Scientist: The target is thioredoxin from Eubacteriales: MSVRANKDTFESEINEAEKLVIADFYSDSCVPCKRMSPLLAETEEEDPEGIKLVKLNINFDGETAQKYNVTSVPTLVFFKDGAEKARLTGAVKKAQLTETINSID

The starting binder is a nanobody, numbered sequentially: QLQLVESGGGLVQAGGSMRLSCAASGSINSDSMGWHRQAPGKQRELVAAITAAQIRYDDSVKGRFTISRDNTKNTVYLQMNSLKVEDTAVYYCARRDVYGNKLRTYWGQGTQVTVSS

Co-folded model of the target and the binder:
């Protein structure tokens, strides 16, 4: 089950995780974001011990998006040990998501 | 070219009610519309926001404030009931949209709400 974050909880959700964190920046009006949602949920379900999905809705928290330089949606930001390791902008397919995850270690 | 025009602010006694309006110069059907407020010496903070899918409120106003919109008039409203002195602030209408995947935010000029005891 994904974690929904906001400006008050986002840093703790990414810093306190002992897993790879995939931060999903999205908006309610973003059609490609809707296509990404089931892909991301599937990815977390396939490795719940190694992957934590954190969702941030920019309609209700534009400040966090700005802080992390997110200027478009969907945007995935990958964190490990509190540091950004990768970033994907725009909708991606499962293969690209998996490839990006595997490149982080 | 997008314009947001707030109206409805003013002076009100504690316990009273007031409705703010924000007229947009274009369609708001798929946009995020919201109200933020800034009290003297404090940062501007979200009060309420509405999208096509959902509505959210800051905890300090839940049960007292109601955001709504009329898409045929391109107008968003904030009904404020049971007003407290702590609600005194400049209230700003905001529109947040996605254009060509780029995030954009527009602000109105603000309207003063003053709640007297």
């Amino acid at each position: 089950m994904s974690v929904r974050a906001n400006k008050d909880t986002f840093e703790s959700e990414i810093n306190e995780a002992e897993k790879l964190v995939i931060a999903d920046f999205y908006s309610d009006s973003c059609v490609p974001c809707k296509r990404m949602s089931p892909l991301l949920a599937e990815t977390e379900e396939e490795d719940p011990e190694g992957i934590k999905l954190v969702k941030l809705n920019i309609n209700f928290d534009g400040e966090t998006a700005q802080k992390y330089n997110v200027t478009s949606v969907p945007t995935l930001v990958f964190f490990k040990d509190g540091a950004e390791k990768a970033r994907l902008t725009g909708a991606v397919k499962k293969a690209q998501l998996t490839e990006t995850i595997n490149s982080i270690d | 070219q997008l314009q947001l025009v707030e109206s409805g602010g003013g002076l009100v006694q504690a316990g009273g009610s007031m409705r703010l309006s924000c007229a947009a110069s274009g369609s708001i059907n798929s946009d995020s519309m919201g109200w933020h407020r800034q009290a003297p010496g404090k940062q501007r903070e979200l009060v309420a926001a509405i999208t096509a899918a959902q509505i959210r409120y800051d905890d300090s106003v839940k049960g007292r404030f109601t955001i709504s919109r009329d898409n045929t008039k391109n107008t968003v409203y904030l009904q404020m009931n049971s007003l407290k002195v702590e609600d005194t602030a400049v209230y700003y209408c905001a529109r947040r949209d996605v254009y060509g995947n780029k995030l954009r935010t527009y602000w109105g000029q603000g309207t003063q709400v003053t709640v007297s005891s």

Colleague: Every structure and binding outcome here is a prediction from a modelled interface, not a measurement.

Scientist: Is the first swap, p.Lys102Arg in the binder's CDR3 loop, likely to hurt the interaction?

Colleague: No, predicted binding stays about the same. Lysine only grazes target Thr71, and arginine, also long and positive, just brushes Thr71 and Ser72. Only improvements carry forward, so the starting design stays.

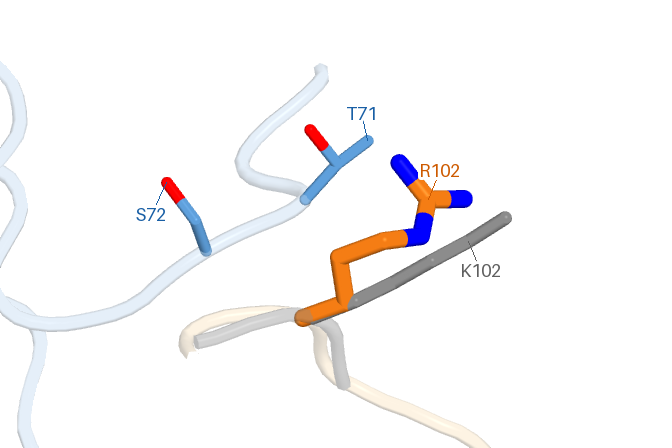
The p.Lys102Arg swap beside target Thr71 and Ser72, with the old side chain gray, the new one orange and target residues blue. Here and below, any dashes link polar atoms that lie close in one sampled model; the discussion ignores those that don't recur across predictions.

Scientist: True or false: p.Arg56Tyr, in CDR2, strengthens binding.

Colleague: False; predicted binding weakens. Arg56 rests against target Phe60, and the tyrosine variant has no reliable modelled placement. A rigid ring may fit there less easily than a flexible arginine.

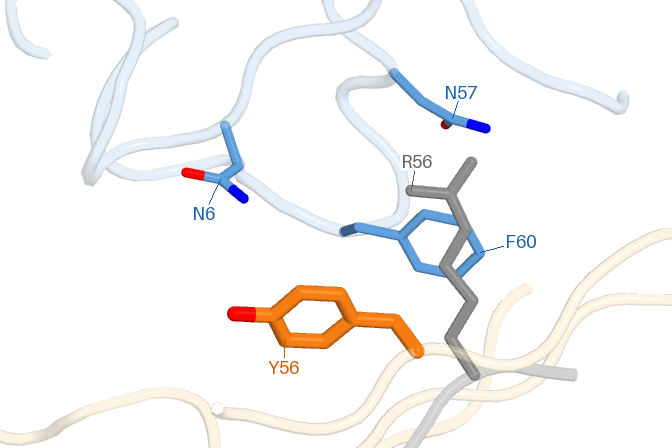
The p.Arg56Tyr swap with target Asn6, Asn57 and Phe60.

Scientist: Could p.Thr105Ile, in CDR3, boost affinity?

Colleague: No, predicted binding stays roughly level. Neither threonine nor isoleucine keeps a steady hold on the target in this design, so the extra hydrophobic surface seems to have nothing to cover.

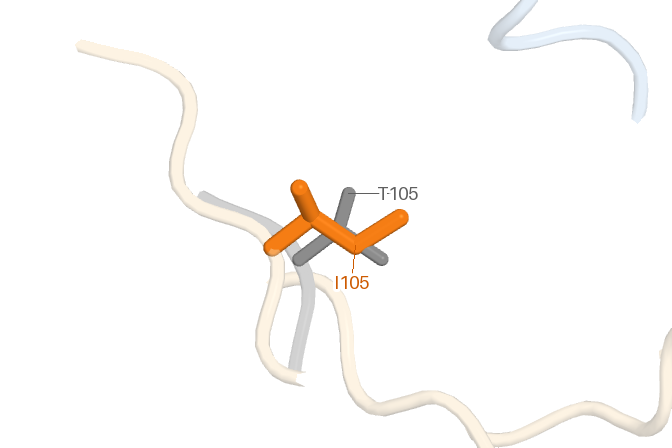
The p.Thr105Ile swap, with no target residue near enough to draw.

Scientist: How does p.Asn101Gly, also in CDR3, affect the favourability of binding?

Colleague: It is essentially unaffected in the prediction. Asn101 makes a backbone-to-backbone hydrogen bond with target Val73. Glycine could in principle keep that bond, but the variant's placement is too uncertain to tell.

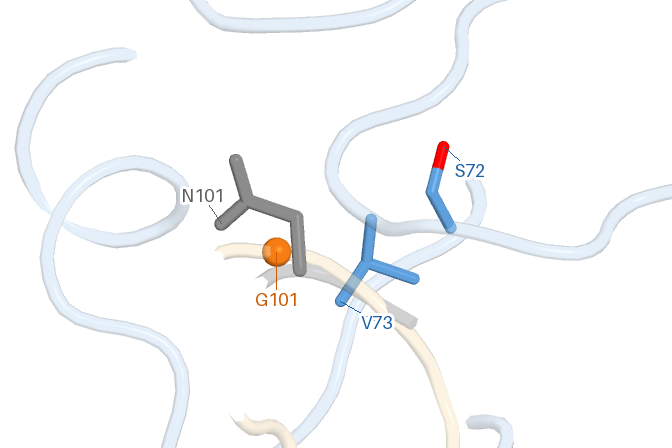
The p.Asn101Gly swap beside target Ser72 and Val73.

Scientist: Does a variant with p.Gln54Val and p.Lys102Thr retain less affinity than the best design so far?

Colleague: Yes, it is predicted to retain less. Gln54, in CDR2, hydrogen-bonds to target Asp28 and lies against Phe60. Valine's side chain cannot form hydrogen bonds, which may explain the loss, but there is no dependable structure and the swaps cannot be separated.

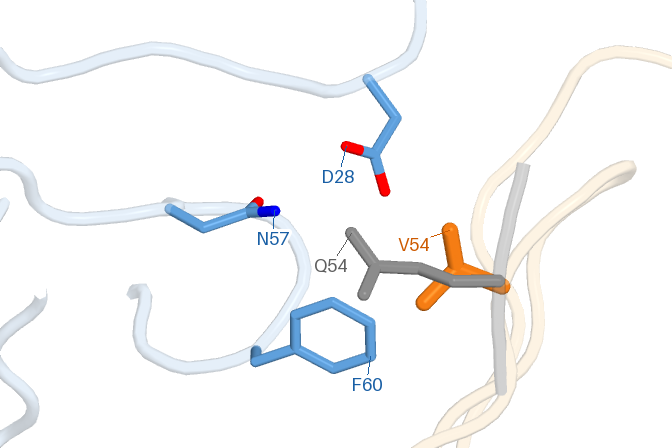
The p.Gln54Val swap with target Asp28, Asn57 and Phe60.

Scientist: Are p.Thr51Ile and p.Arg96Lys together likely to hurt?

Colleague: Yes, they are predicted to. Thr51, in CDR2, hydrogen-bonds to target Asp28 and nestles among Asp28, Asn59 and Phe60, while Arg96, in CDR3, leans on target Ile58. Losing the threonine hydroxyl is a plausible cause, though either swap could contribute and the new contacts are uncertain.

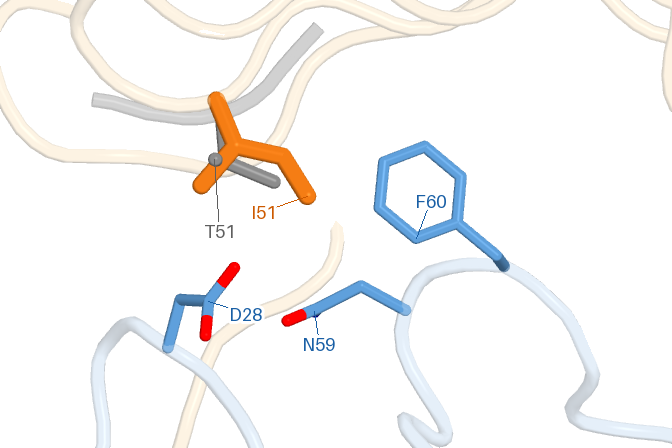
The p.Thr51Ile swap among target Asp28, Asn59 and Phe60.

Scientist: True or false: p.Ser32Thr, in CDR1, strengthens binding.

Colleague: False; computed binding gets weaker. Ser32 sits against target Asn59. Threonine keeps the hydroxyl but adds a methyl branch next to the backbone, which might crowd that contact. The model cannot place the variant well enough to confirm this.

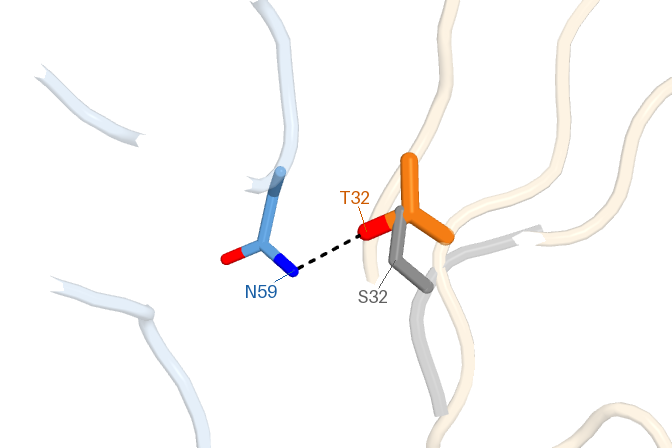
The p.Ser32Thr swap beside target Asn59.

Scientist: Could p.Ala49Ile with p.Leu103Val boost affinity?

Colleague: No, the pair is expected to reduce it, so the starting design still stands. Ala49, in CDR2, touches target Phe60. Leu103, in CDR3, covers target Ile58, Thr71, Ser72 and Val73, and its backbone hydrogen-bonds to that of Thr71. Isoleucine may be too bulky or valine too short, but no trustworthy structure settles which.

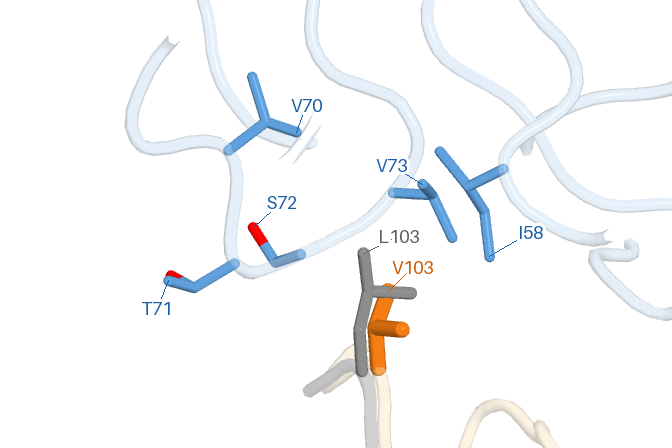
The p.Leu103Val swap with target Ile58 and Val70 through Val73.

Scientist: What do p.Arg96Leu and p.Lys102Gln do to the favourability of binding?

Colleague: It goes up in the prediction, making this the best design so far. Leu96 keeps the contact with target Ile58 and adds Asn59, and binder Ser32 gains a hydrogen bond to that asparagine. Gln102 only skims target Thr71 and Ser72. Leucine plausibly suits the nonpolar Ile58 better than a charged arginine does, but the gain belongs to the pair, and both carry forward.

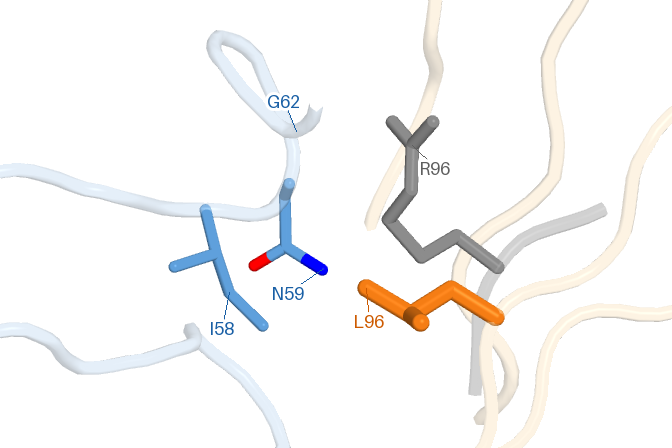
The p.Arg96Leu swap with target Ile58, Asn59 and Gly62.

Scientist: On that design, is p.Ser32Asp likely to hurt?

Colleague: No, the modelled interaction stays about the same. Aspartate keeps the hydrogen bond to target Asn59, rests against it and adds a bond to Ser29, while binder Leu96 loses touch with Asn59. Gains and losses may cancel, and serine stays.

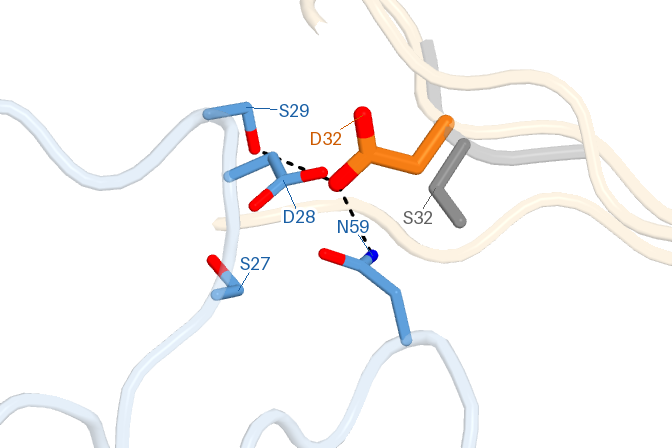
The p.Ser32Asp swap with target Ser27, Asp28, Ser29 and Asn59.

Scientist: True or false: p.Thr51Ser strengthens binding.

Colleague: False; predicted binding weakens, and the variant has no clear placement. Serine still has a hydroxyl to offer target Asp28, so this trial suggests that threonine's methyl matters too, perhaps by filling space near target Asn59 and Phe60.

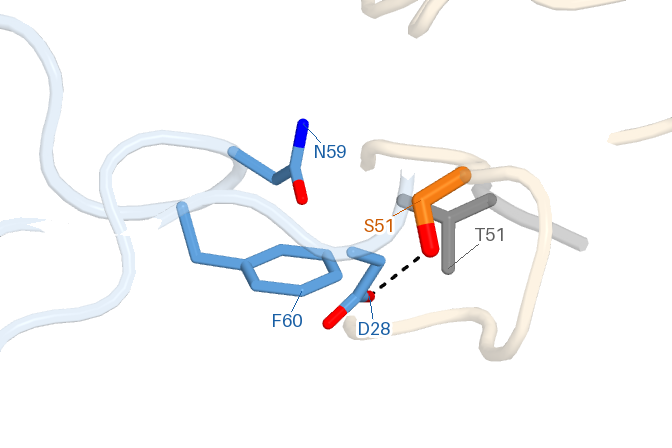
The p.Thr51Ser swap among target Asp28, Asn59 and Phe60.

Scientist: Could p.Ala49Leu with p.Gln54Tyr boost affinity?

Colleague: No, predicted binding falls sharply. Both original residues touch target Phe60, and both replacements are larger. They may crowd that ring and disrupt the hydrogen bond from binder Gln54 to target Asp28, although the new contacts are unresolved and neither swap can be singled out.

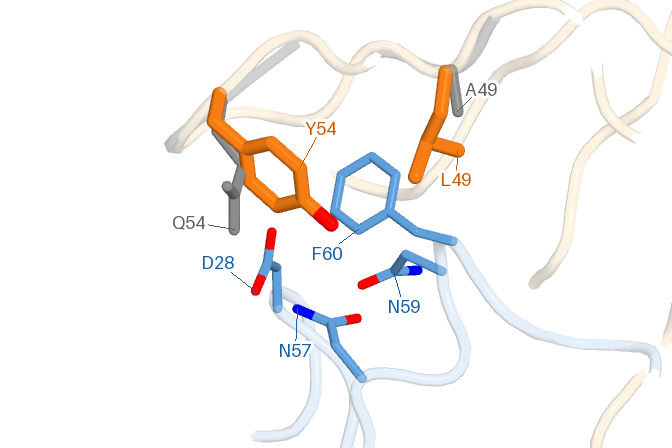
The p.Gln54Tyr and p.Ala49Leu swaps laid onto the earlier design's pose, with target Asp28, Asn57, Asn59 and Phe60.

Scientist: How is the favourability of binding affected by p.Leu96Tyr with p.Leu103Thr?

Colleague: It drops steeply in the prediction. Both leucines lie against target Ile58. A large ring at one position and a short polar side chain at the other could spoil that hydrophobic fit, though the model gives no firm arrangement to inspect.

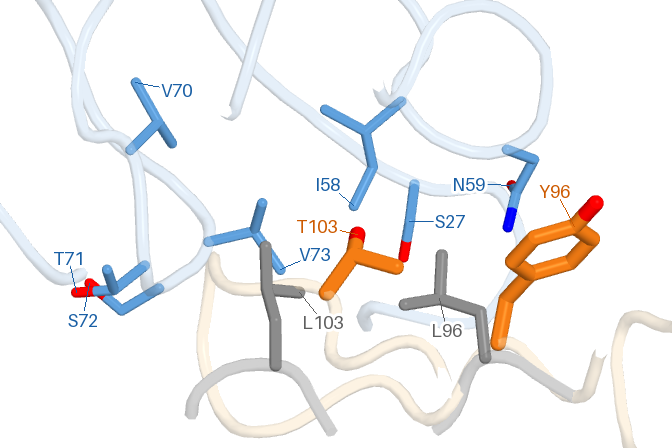
The p.Leu103Thr and p.Leu96Tyr swaps laid onto the earlier design's pose, with target residues including Ile58, Asn59 and Val70 through Val73.

Scientist: Does p.Gln54Leu alone leave less affinity than the best design so far?

Colleague: Yes, predicted affinity is far lower. Leucine is close to glutamine in size but lacks the amide that can bond to target Asp28. Its placement is uncertain, yet this single swap points to a need for that polar group, consistent with the valine and tyrosine trials.

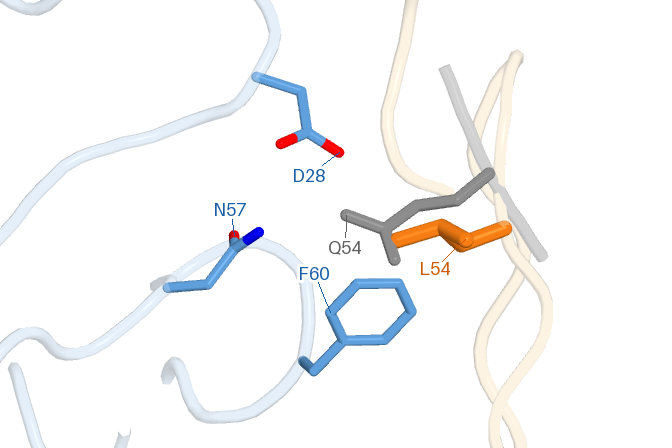
The p.Gln54Leu swap with target Asp28, Asn57 and Phe60.

Scientist: Is p.Leu103Phe likely to hurt the interaction?

Colleague: No, it is predicted to help, and it carries forward. Phenylalanine keeps leucine's contacts, including the backbone bond to target Thr71, and also reaches Ala65 and Val70. The ring seems to fill this largely nonpolar patch more fully.

Elsewhere, binder Asp31 gains hydrogen bonds to target Ser29 and Asn59, and Arg44 in the binder's framework forms a salt bridge with target Glu63. Binder Leu96 and Val98 lose their contacts with target Asn59 and Val73, respectively, so the benefit may partly reflect a wider adjustment.

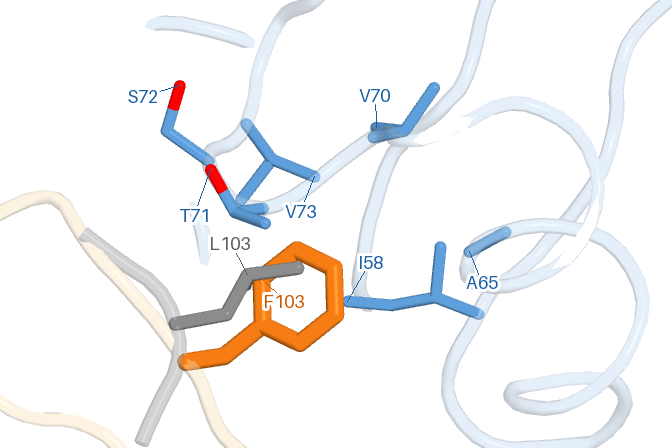
The p.Leu103Phe swap with target Ile58, Ala65 and Val70 through Val73.

Scientist: True or false: p.Thr51Lys strengthens binding.

Colleague: False; computed binding is far weaker, with no reliable placement. A positive charge might look attractive beside target Asp28, but lysine is probably too long for the space threonine occupies. Alongside the serine and isoleucine trials, this suggests that both shape and hydrogen bonding matter.

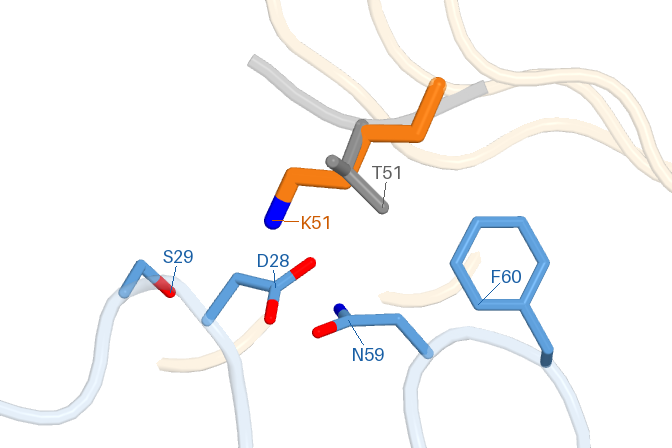
The p.Thr51Lys swap with target Asp28, Ser29, Asn59 and Phe60.

Scientist: Could p.Thr105Ile boost affinity in the best design so far?

Colleague: Yes, predicted binding improves greatly, and the swap is kept. Thr105 now grazes target Gly62, and isoleucine settles against Gly62 and Gln66 on the helix, although binder Phe103 loses its contact with target Ala65. Glycine has no side chain, which can leave room for a hydrophobic group.

The same swap makes little difference in the starting design, where this position has no steady contact. The swaps adopted since then have presumably brought it within reach.

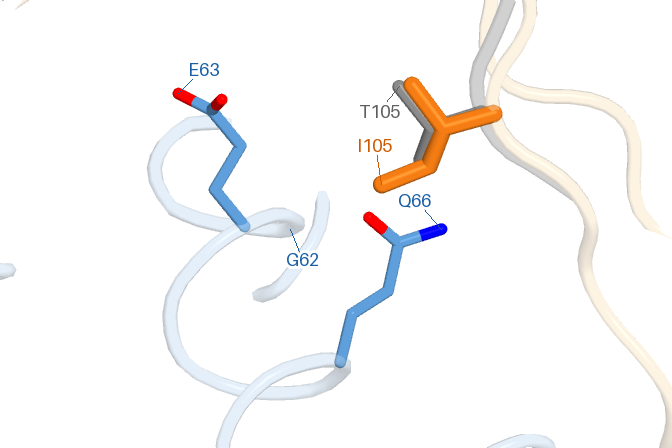
The p.Thr105Ile swap with target Gly62, Glu63 and Gln66.

Scientist: How do p.Arg56Glu and p.Phe103Tyr together affect the favourability of binding?

Colleague: It goes down by a large margin in the prediction, so neither is kept. Glu56 still touches target Phe60 and turns a like-charge encounter with target Arg4 into a salt bridge. Tyr103 covers the same residues as phenylalanine, but hydrogen-bonds to the backbone of target Val70 and loses the backbone bond to Thr71.

Binder Val98 regains target Val73, while binder Asp31 loses its hydrogen bonds and Arg44 its salt bridge. Accommodating the tyrosine hydroxyl may shift the binder, but so might the charge reversal. Attractive new contacts can evidently come with losses elsewhere.

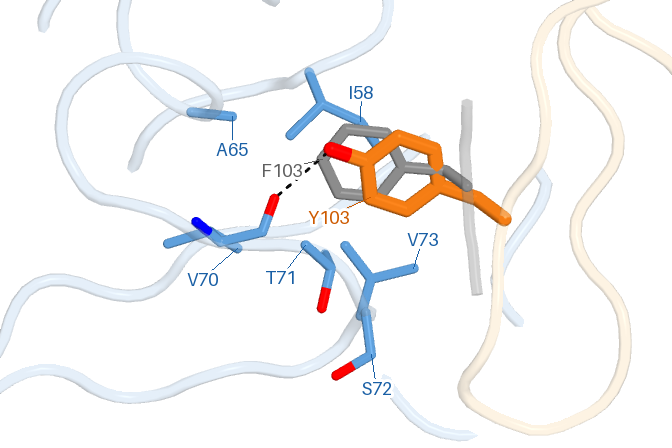
The p.Phe103Tyr swap with target Ile58, Ala65 and Val70 through Val73.

Scientist: Does the p.Val98Ile variant, in CDR3, retain less affinity than the best design so far?

Colleague: No, it is predicted to hold more, and it carries forward. Valine has no steady contact here, whereas the longer isoleucine brushes target Ser27, Ser29 and Val73. Binder Arg44 gains a backbone hydrogen bond to target Lys7, and binder Asn101 now rests on target Ser72. Isoleucine's light contacts hardly explain the gain alone, so those changes may contribute.

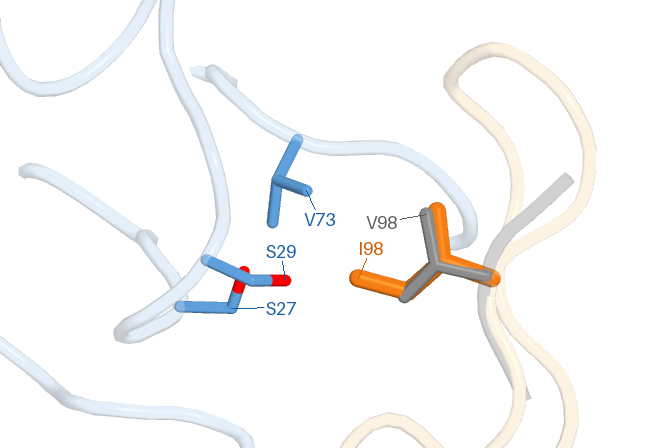
The p.Val98Ile swap with target Ser27, Ser29 and Val73.

Scientist: Which design is best overall?

Colleague: The one carrying p.Arg96Leu, p.Val98Ile, p.Lys102Gln, p.Leu103Phe and p.Thr105Ile, all in CDR3. Its predicted binding is far better than the starting design's, and its interface is modelled with confidence. Its sequence is: QLQLVESGGGLVQAGGSMRLSCAASGSINSDSMGWHRQAPGKQRELVAAITAAQIRYDDSVKGRFTISRDNTKNTVYLQMNSLKVEDTAVYYCARLDIYGNQFRIYWGQGTQVTVSS

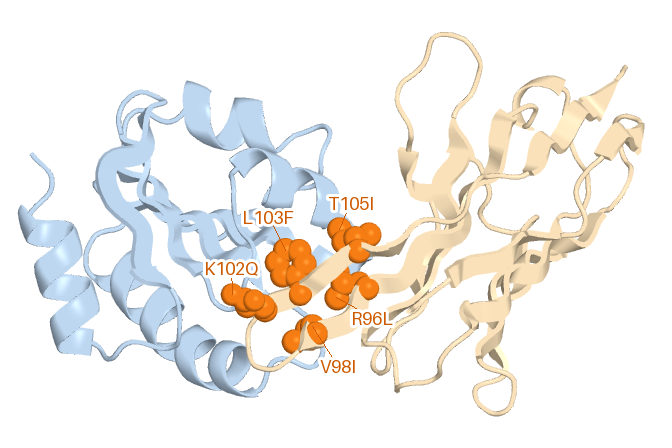
The final complex, with the target pale blue, the binder pale orange and side chains that differ from the start as orange spheres.

Scientist: What does this target want from a binder?

Colleague: Around target Asp28, Asn59 and Phe60, the predictions favor keeping the binder's CDR2 intact: Thr51 and Gln54 for hydrogen bonds to the aspartate, with small Ala49 and flexible Arg56 against the ring. In CDR1, Asp31 and either serine or aspartate at 32 supply polar partners for target Ser29 and Asn59.

In CDR3 they favor well-fitted hydrophobic side chains: Leu96 against target Ile58, Phe103 between Ile58 and the target's Val70 to Val73 loop, isoleucine at 98, and Ile105 on the target helix once it is within reach. Backbone bonds from binder positions 101 and 103 hold that target loop, while position 102 appears peripheral.

They disfavor replacing Thr51 or Gln54, threonine at 32 and tyrosine at 56. Larger residues at 49, lysine or tyrosine at 96, glutamate at 56, and shorter or hydroxyl-bearing residues at 103 also look risky, though that evidence comes only from paired swaps.